Scientist: The target is a UTRA domain-containing protein from Streptacidiphilus.

Target sequence: MLIVRATTDITDRLRIEPGEAVVLRRMLRYMDGEPWSVEESHYPVGLAASTALMAPDPVVGGDEVALADAGHVETGCVDELCARMPNPEEAQWFQAGPGVPLLVQLRTGYTESGPVRVTETRYSADRNRLIYSLGSLSGLDGSLASLGGIGNLGAPAEI

Starting minibinder sequence: LRVPVEIDLEYPDNDKVRIELDLDFGEDKLRMRVRIEFNGEERTIDLEIDADDEAEAEVEWDGPILAFILRNSKGKSESVTYDLDTGTLTKSSN

The two are predicted to dock like this:
């Protein structure tokens, strides 16, 4: 868990004053022992204060549980998706070959009162796809519908 | 910019560890005062680093080790580790 002065990209999306402090929670994810994703979630310090988000350990059930316990129930999000080349540290961590880009998802989570967090998730494009299922999908089994997650405000499926 | 932080942990099982941070993001320095309350004992730790707007404070937990770290944009760091099993504080810098 880190405490930093937020960059303009983060403060603009959180609708907080430039240079305000945020709590940064980093999660490194592995699948079958292989590097899979880097997730970095940014919370306004005023929102995260006196919550489990301030703790350096993982939140049981995920960070959304700590938000909900504090009265911040997310009702929607905006995802910004891009591809870019990794920096040297990212390339080393992902163990990606030359010319393999990152898939980058920037998710801004909203309550009825406005934005509450910004989460950047980085994936190596050689081993990930993001799957969104939107609307009512007749003829799909429950497993594919649950992968998309739009009805649940969930993350997209990571395959 | 002054940032108060309160952290609650349980270690080794259900024993409460309470950590209070007071961060001061100054123009030229980042300062951190840490107060740790555990097993009826209290410890106070002060750290500072020459810093700019890109300075960061980190709290790491890998039980029994708590780490408090300041970093600046020039790759310098100041840190203190506290071992909850031994009560040992170790300061380091790069």
């Amino acid at each position: 868990m880190l405490i930093v002065r937020a960059t303009t990209d983060i403060t603009d999306r959180l609708r907080i004053e430039p240079g305000e402090a945020v709590v940064l929670r980093r999660m490194l994810r592995y699948m079958d022992g292989e590097p899979w994703s880097v997730e970095e979630s940014h919370y306004p310090v005023g929102l995260a204060a006196s919550t489990a988000l301030m703790a350096p350990d993982p939140v049981v059930g995920g960070d959304e549980v700590a938000l909900a316990d504090a009265g911040h129930v997310e009702t929607g999000c905006v995802d910004e998706l891009c591809a870019r080349m990794p920096n040297p540290e990212e390339a080393q961590w992902f163990q990606a070959g030359p010319g393999v880009p990152l898939l980058v998802q920037l998710r801004t989570g909203y309550t009825e009162s406005g934005p509450v967090r910004v989460t950047e998730t980085r994936y190596s494009a050689d081993r990930n796809r993001l799957i969104y299922s939107l609307g009512s999908l007749s003829g799909l089994d429950g497993s594919l519908a649950s992968l998309g997650g739009i009805g649940n405000l969930g993350a997209p499926a990571e395959i | 910019l002054r940032v108060p932080v309160e952290i609650d942990l349980e270690y080794p099982d259900n024993d409460k560890v309470r950590i209070e941070l007071d961060l001061d993001f100054g123009e030229d320095k980042l300062r951190m005062r840490v107060r740790i309350e555990f097993n009826g004992e209290e410890r106070t730790i002060d750290l500072e680093i020459d810093a700019d707007d890109e300075a960061e404070a980190e709290v790491e937990w890998d039980g029994p080790i708590l780490a408090f770290i300041l970093r600046n944009s020039k790759g310098k760091s100041e840190s203190v580790t506290y071992d909850l099993d031994t009560g040992t504080l170790t300061k380091s810098s790069n």

The structures and binding effects here are all computed, and would need experiments to confirm them.

Is the L1A/E6R mutant predicted to bind better than, worse than or the same as the starting design?

Colleague: Far worse. Both swaps are in binder strand 1. L1 rests against target A21, while the shorter alanine makes no lasting contact. Binder position 6 only grazes target M54, before and after. The lost leucine contact may matter, but the two effects can't be separated. The start remains the working design.

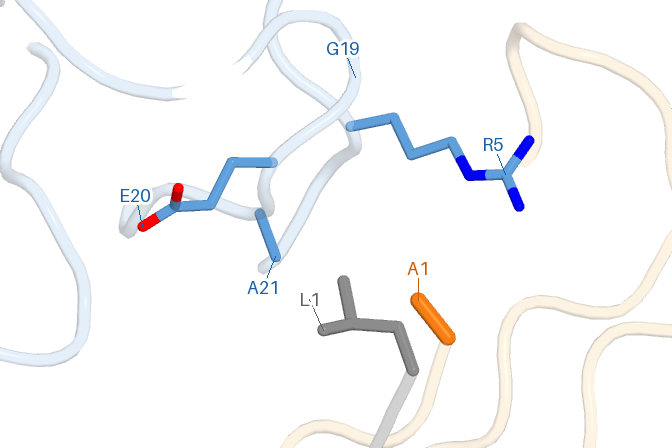
L1A near target R5, G19, E20 and A21, with the old side chain gray, the new one orange and target residues blue. In every panel, a dashed line is a polar contact in that particular model; the text follows the consensus of the predictions, so the two can differ.

Scientist: Does L23Y/D53Q make the binder less effective?

Colleague: Yes, it is predicted to be less effective, and is dropped. Tyrosine in binder strand 2 still meets target I3, as leucine does. However, the binder's loop residue D53 forms a salt bridge with target R5, which neutral glutamine only brushes. Binder L1 and V5 also lose contacts. Either the missing charge or the bulkier ring could be responsible.

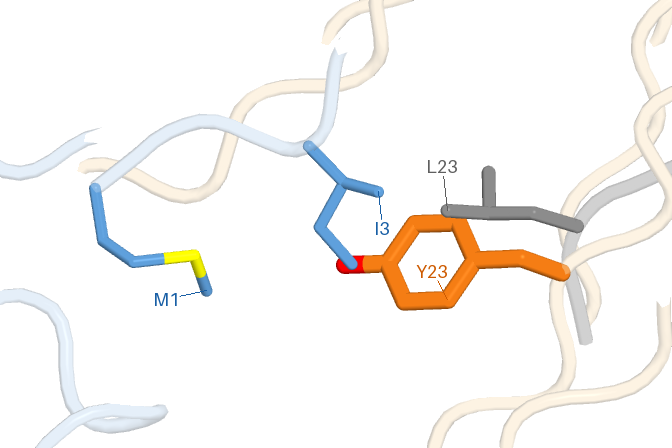
L23Y beside target M1 and I3.

Scientist: Does F25L/E58S strengthen binding?

Colleague: No, predicted binding gets much weaker. Binder F25, in strand 2, lies across target I3, V4 and R5. Leucine gives up that packing and has just a backbone hydrogen bond to target R5. In binder strand 5, serine keeps E58's contact with target L2. Losing the broad ring is a plausible cause, though the serine may contribute.

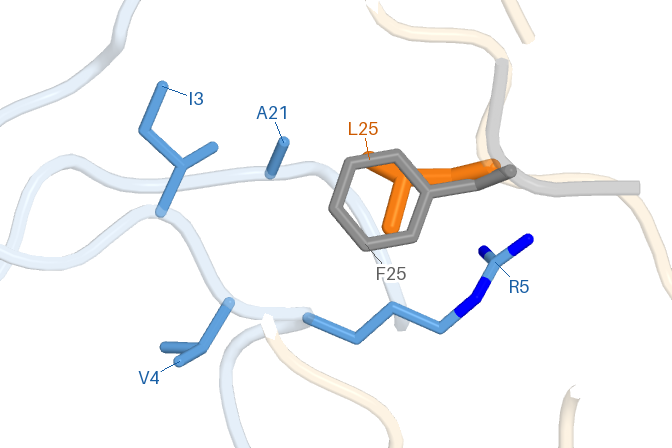
F25L beside target I3, V4, R5 and A21.

Scientist: Relative to the working design, would R31K/W61R be expected to raise or lower binding?

Colleague: Raise it, most likely, so this mutant becomes the working design. Binder position 31, in strand 3, has no lasting target contact either way. In strand 5, arginine keeps tryptophan's packing against target P56 and adds a salt bridge to D57 in the same target loop. That charge pair probably explains the gain, which comes despite some lost packing along binder strand 1.

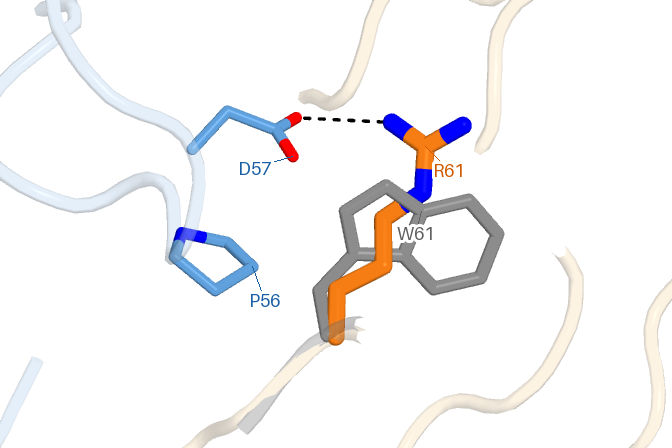
W61R beside target P56 and D57.

Scientist: Is A57L/R61I better, worse or the same for binding?

Colleague: Far worse in the predictions. In the working design, binder A57 in strand 5 pairs backbone to backbone with target I3. Leucine might crowd that pairing, and isoleucine cannot form a salt bridge with target D57. The mutant can't be placed reliably on the target, though, so both explanations are conjecture.

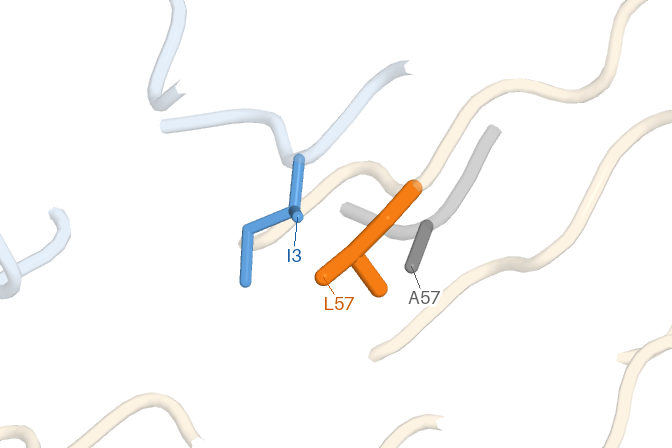
A57L near target I3, with the mutant laid onto the earlier design's pose.

Scientist: Does R61K alone make the binder less effective?

Colleague: Yes, its computed binding is weaker. Lysine keeps the positive charge and the contact with target P56, but the salt bridge to target D57 disappears, and regained packing along binder strand 1 doesn't compensate. Arginine's longer reach and broad, hydrogen-bonding tip seem to matter beyond its charge.

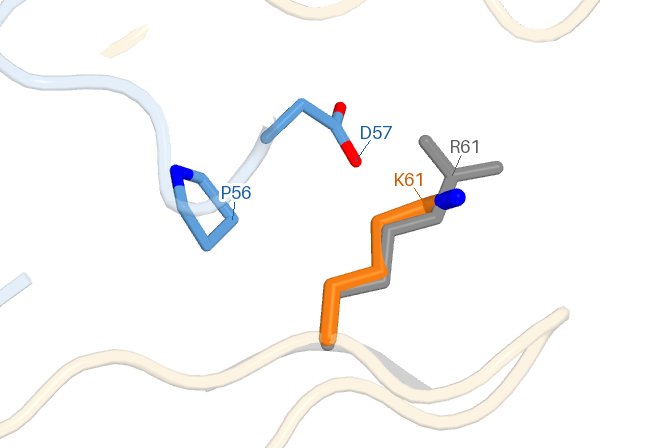
R61K beside target P56 and D57.

Scientist: Does E58D/R61S strengthen binding?

Colleague: No, modelled binding gets weaker. Serine still touches target P56, but offers target D57 a hydrogen bond in place of the salt bridge. The shorter aspartate stays against target L2, while binder E56 loses its contact there. A neutral partner may suit target D57 less well, although either swap could carry the cost.

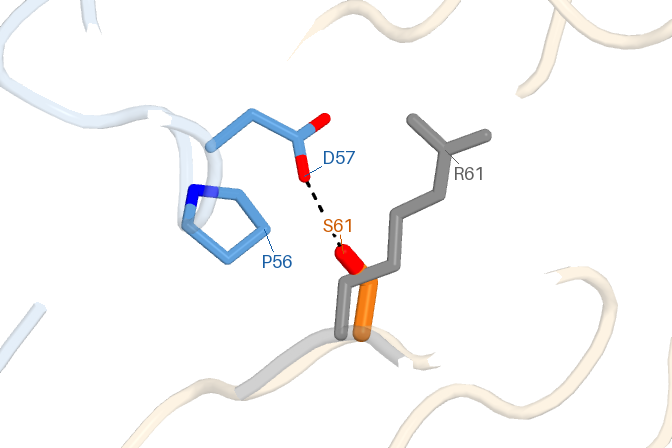
R61S beside target P56 and D57.

Scientist: Would V5H/L23E be expected to raise or lower binding?

Colleague: Lower it, most likely. Binder V5, in strand 1, sits against target M54, whereas histidine meets target V45 instead. Glutamate at binder position 23 loses leucine's contact with target I3. Both swaps bring polar groups to a hydrophobic patch, where they probably gain little in return for shedding water.

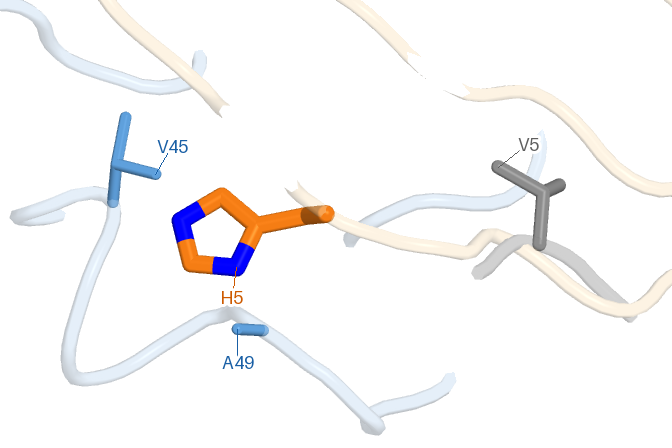
V5H near target V45 and A49, with the old binder laid onto the new pose.

Scientist: How does V59A compare with the working design: better, worse or the same?

Colleague: Its predicted binding is far worse. Binder V59, in strand 5, makes a backbone hydrogen bond with target M1 and nestles against target M1 and P56. Alanine keeps the bond but loses the packing on both. With no other swap involved, this suggests that valine's branched side chain fills an important space between them.

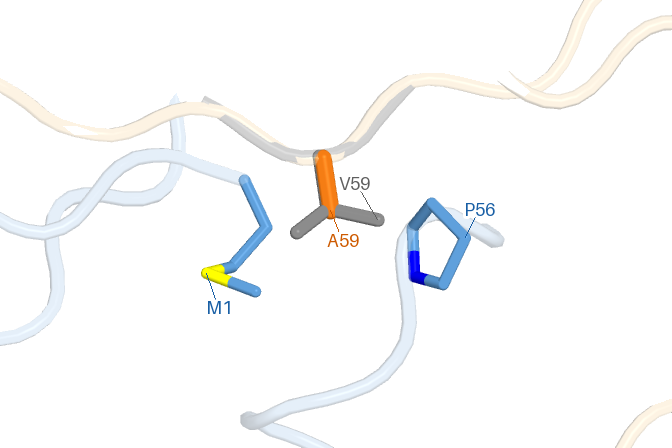
V59A beside target M1 and P56.

Scientist: Does V3M/E58W leave the binder less effective?

Colleague: Yes, much less, according to the prediction. In the working design, binder V3 in strand 1 touches target I3 and M54, and binder E58 lies against target L2. Both replacements are larger and may not fit, but the mutant has no dependable bound structure to show what changes.

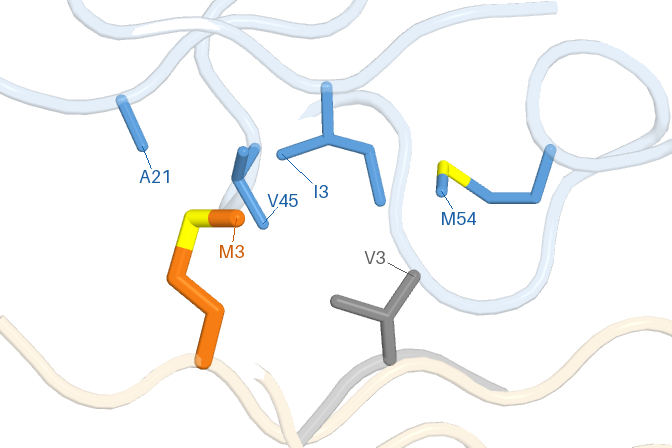
V3M near target I3, A21, V45 and M54, with the mutant laid onto the earlier design's pose.

Scientist: Does F25I/R61F strengthen binding?

Colleague: No, computed binding gets far weaker. Isoleucine only skims target I3, R5 and A21, losing the close packing of binder F25. Phenylalanine at binder position 61 still covers target P56 but cannot pair with target D57. Both losses probably count, in unknown shares.

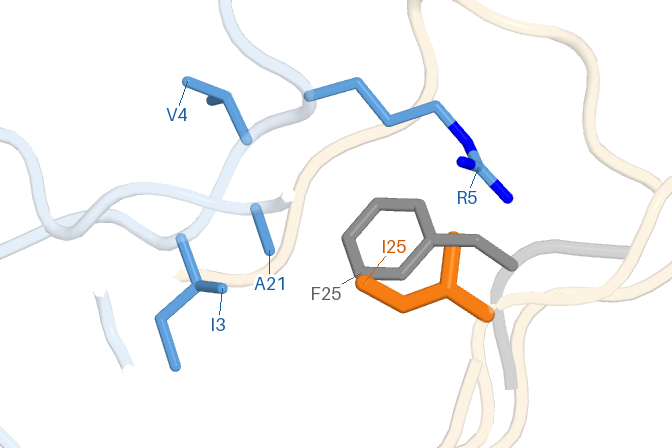
F25I beside target I3, V4, R5 and A21.

Scientist: Would you expect E58T to raise or lower binding?

Colleague: Lower it, most likely. Threonine rests against target L2 just as glutamate does, so the contacts don't explain the drop. Glutamate's length or charge may help, which would be consistent with the serine, aspartate and tryptophan mutants, though each of those carries a second swap.

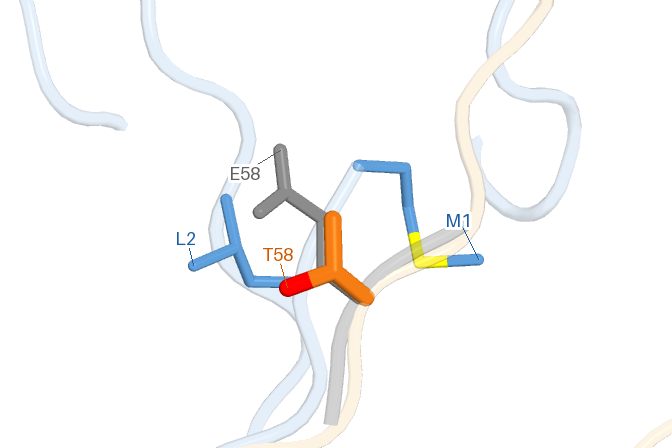
E58T beside target M1 and L2.

Scientist: Is V3R/E60R better, worse or the same at binding the target?

Colleague: Worse, as modelled. Arginine at binder position 3 loses valine's contacts with target I3 and M54 and finds no steady replacement. Binder position 60, in strand 5, only grazes target P56 with either charge. A long, charged side chain seems a poor match for valine's hydrophobic partners, though the charge reversal may also play a part.

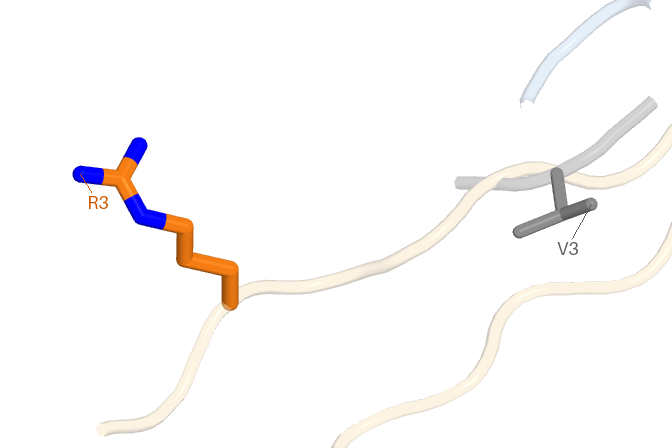
V3R, with the old binder laid onto the new pose and no target residue close enough to be drawn.

Scientist: Does F25W make the binder less effective?

Colleague: No, it is predicted to be more effective, and joins R31K/W61R in the working design. Tryptophan covers target I3, V4 and R5 as phenylalanine does, although a backbone hydrogen bond to target R5 goes. Binder L1, V3 and I7 also gain contacts with target R5, V45 and A55, respectively. The larger ring may cover this target strand more fully and help binder strand 1 settle.

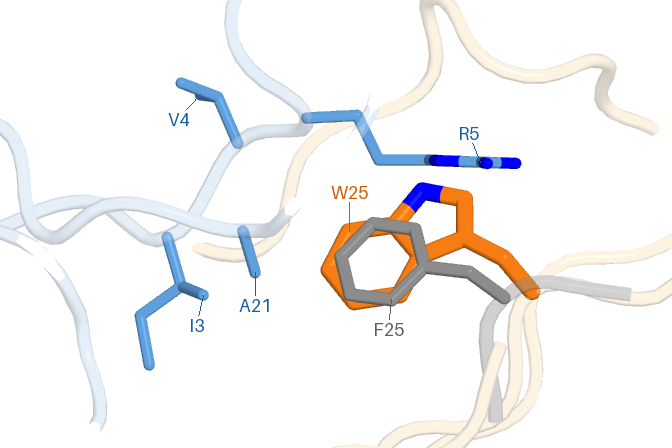
F25W beside target I3, V4, R5 and A21.

Scientist: Does L23I/M32A strengthen binding?

Colleague: No, predicted binding gets weaker. Isoleucine keeps leucine's contact with target I3, and binder position 32, in strand 3, has no lasting target contact in either form. That leaves the result unexplained, though altered branching or the loss of methionine's bulk might disturb the binder's own packing.

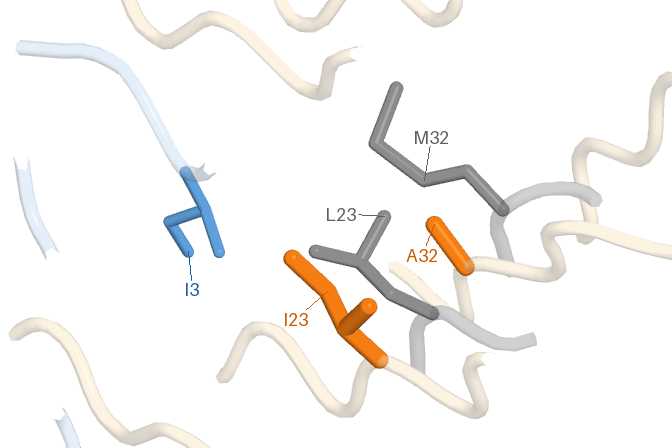
L23I/M32A, shown with target I3.

Scientist: Relative to the working design, would L23I/E56Q be expected to raise or lower binding?

Colleague: Lower it, most likely. Isoleucine again meets target I3, and glutamine in binder strand 5 keeps E56's contact with target L2. Binder strand 1 gains some contacts and loses others, giving no clear cause. L23I is common to this mutant and the previous one, which casts suspicion on it, but it never appears alone.

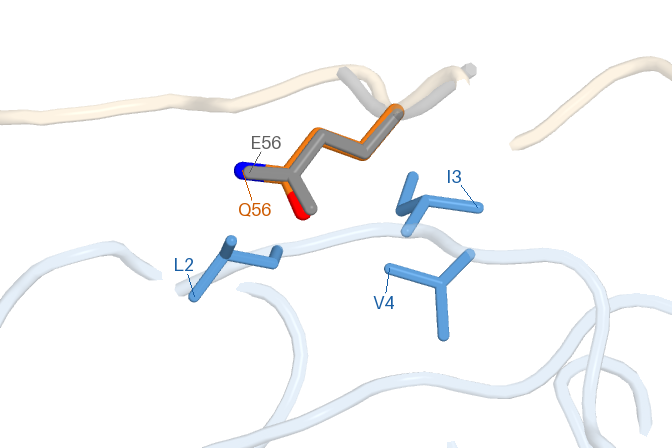
E56Q beside target L2, I3 and V4.

Scientist: Which design comes out best overall?

Colleague: The one carrying F25W/R31K/W61R. It is predicted to bind far better than the start, and its interface is modelled with confidence.

Final sequence: LRVPVEIDLEYPDNDKVRIELDLDWGEDKLKMRVRIEFNGEERTIDLEIDADDEAEAEVERDGPILAFILRNSKGKSESVTYDLDTGTLTKSSN

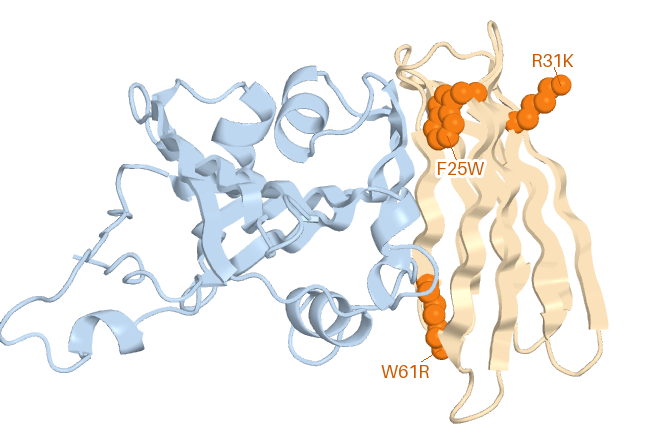
The whole final complex, with the target pale blue, the binder pale orange and the side chains that differ from the start as orange spheres.

Scientist: So what does this target want from a binder?

Colleague: The predictions favor a paired strand supported by hydrophobic packing. Binder A57 and V59 make backbone hydrogen bonds to target I3 and M1, with valine also packing against target M1 and P56. Binder position 25 does best with a large aromatic, tryptophan ahead of phenylalanine, over target I3, V4 and R5. Binder position 61 does best with arginine, which lies against target P56 and pairs with target D57.

Around these, the favored binder keeps L23 on target I3, E56 and E58 on target L2, and a nonpolar face on strand 1, where V3, V5, I7 and L9 meet a target patch including V45, M54 and P56.

Single swaps argue against alanine at binder position 59, lysine at 61 and threonine at 58. Paired swaps argue, less firmly, against aliphatic residues at 25, polar or charged ones at 3, 5 and 23, isoleucine at 23, and extra bulk at 57 or 58.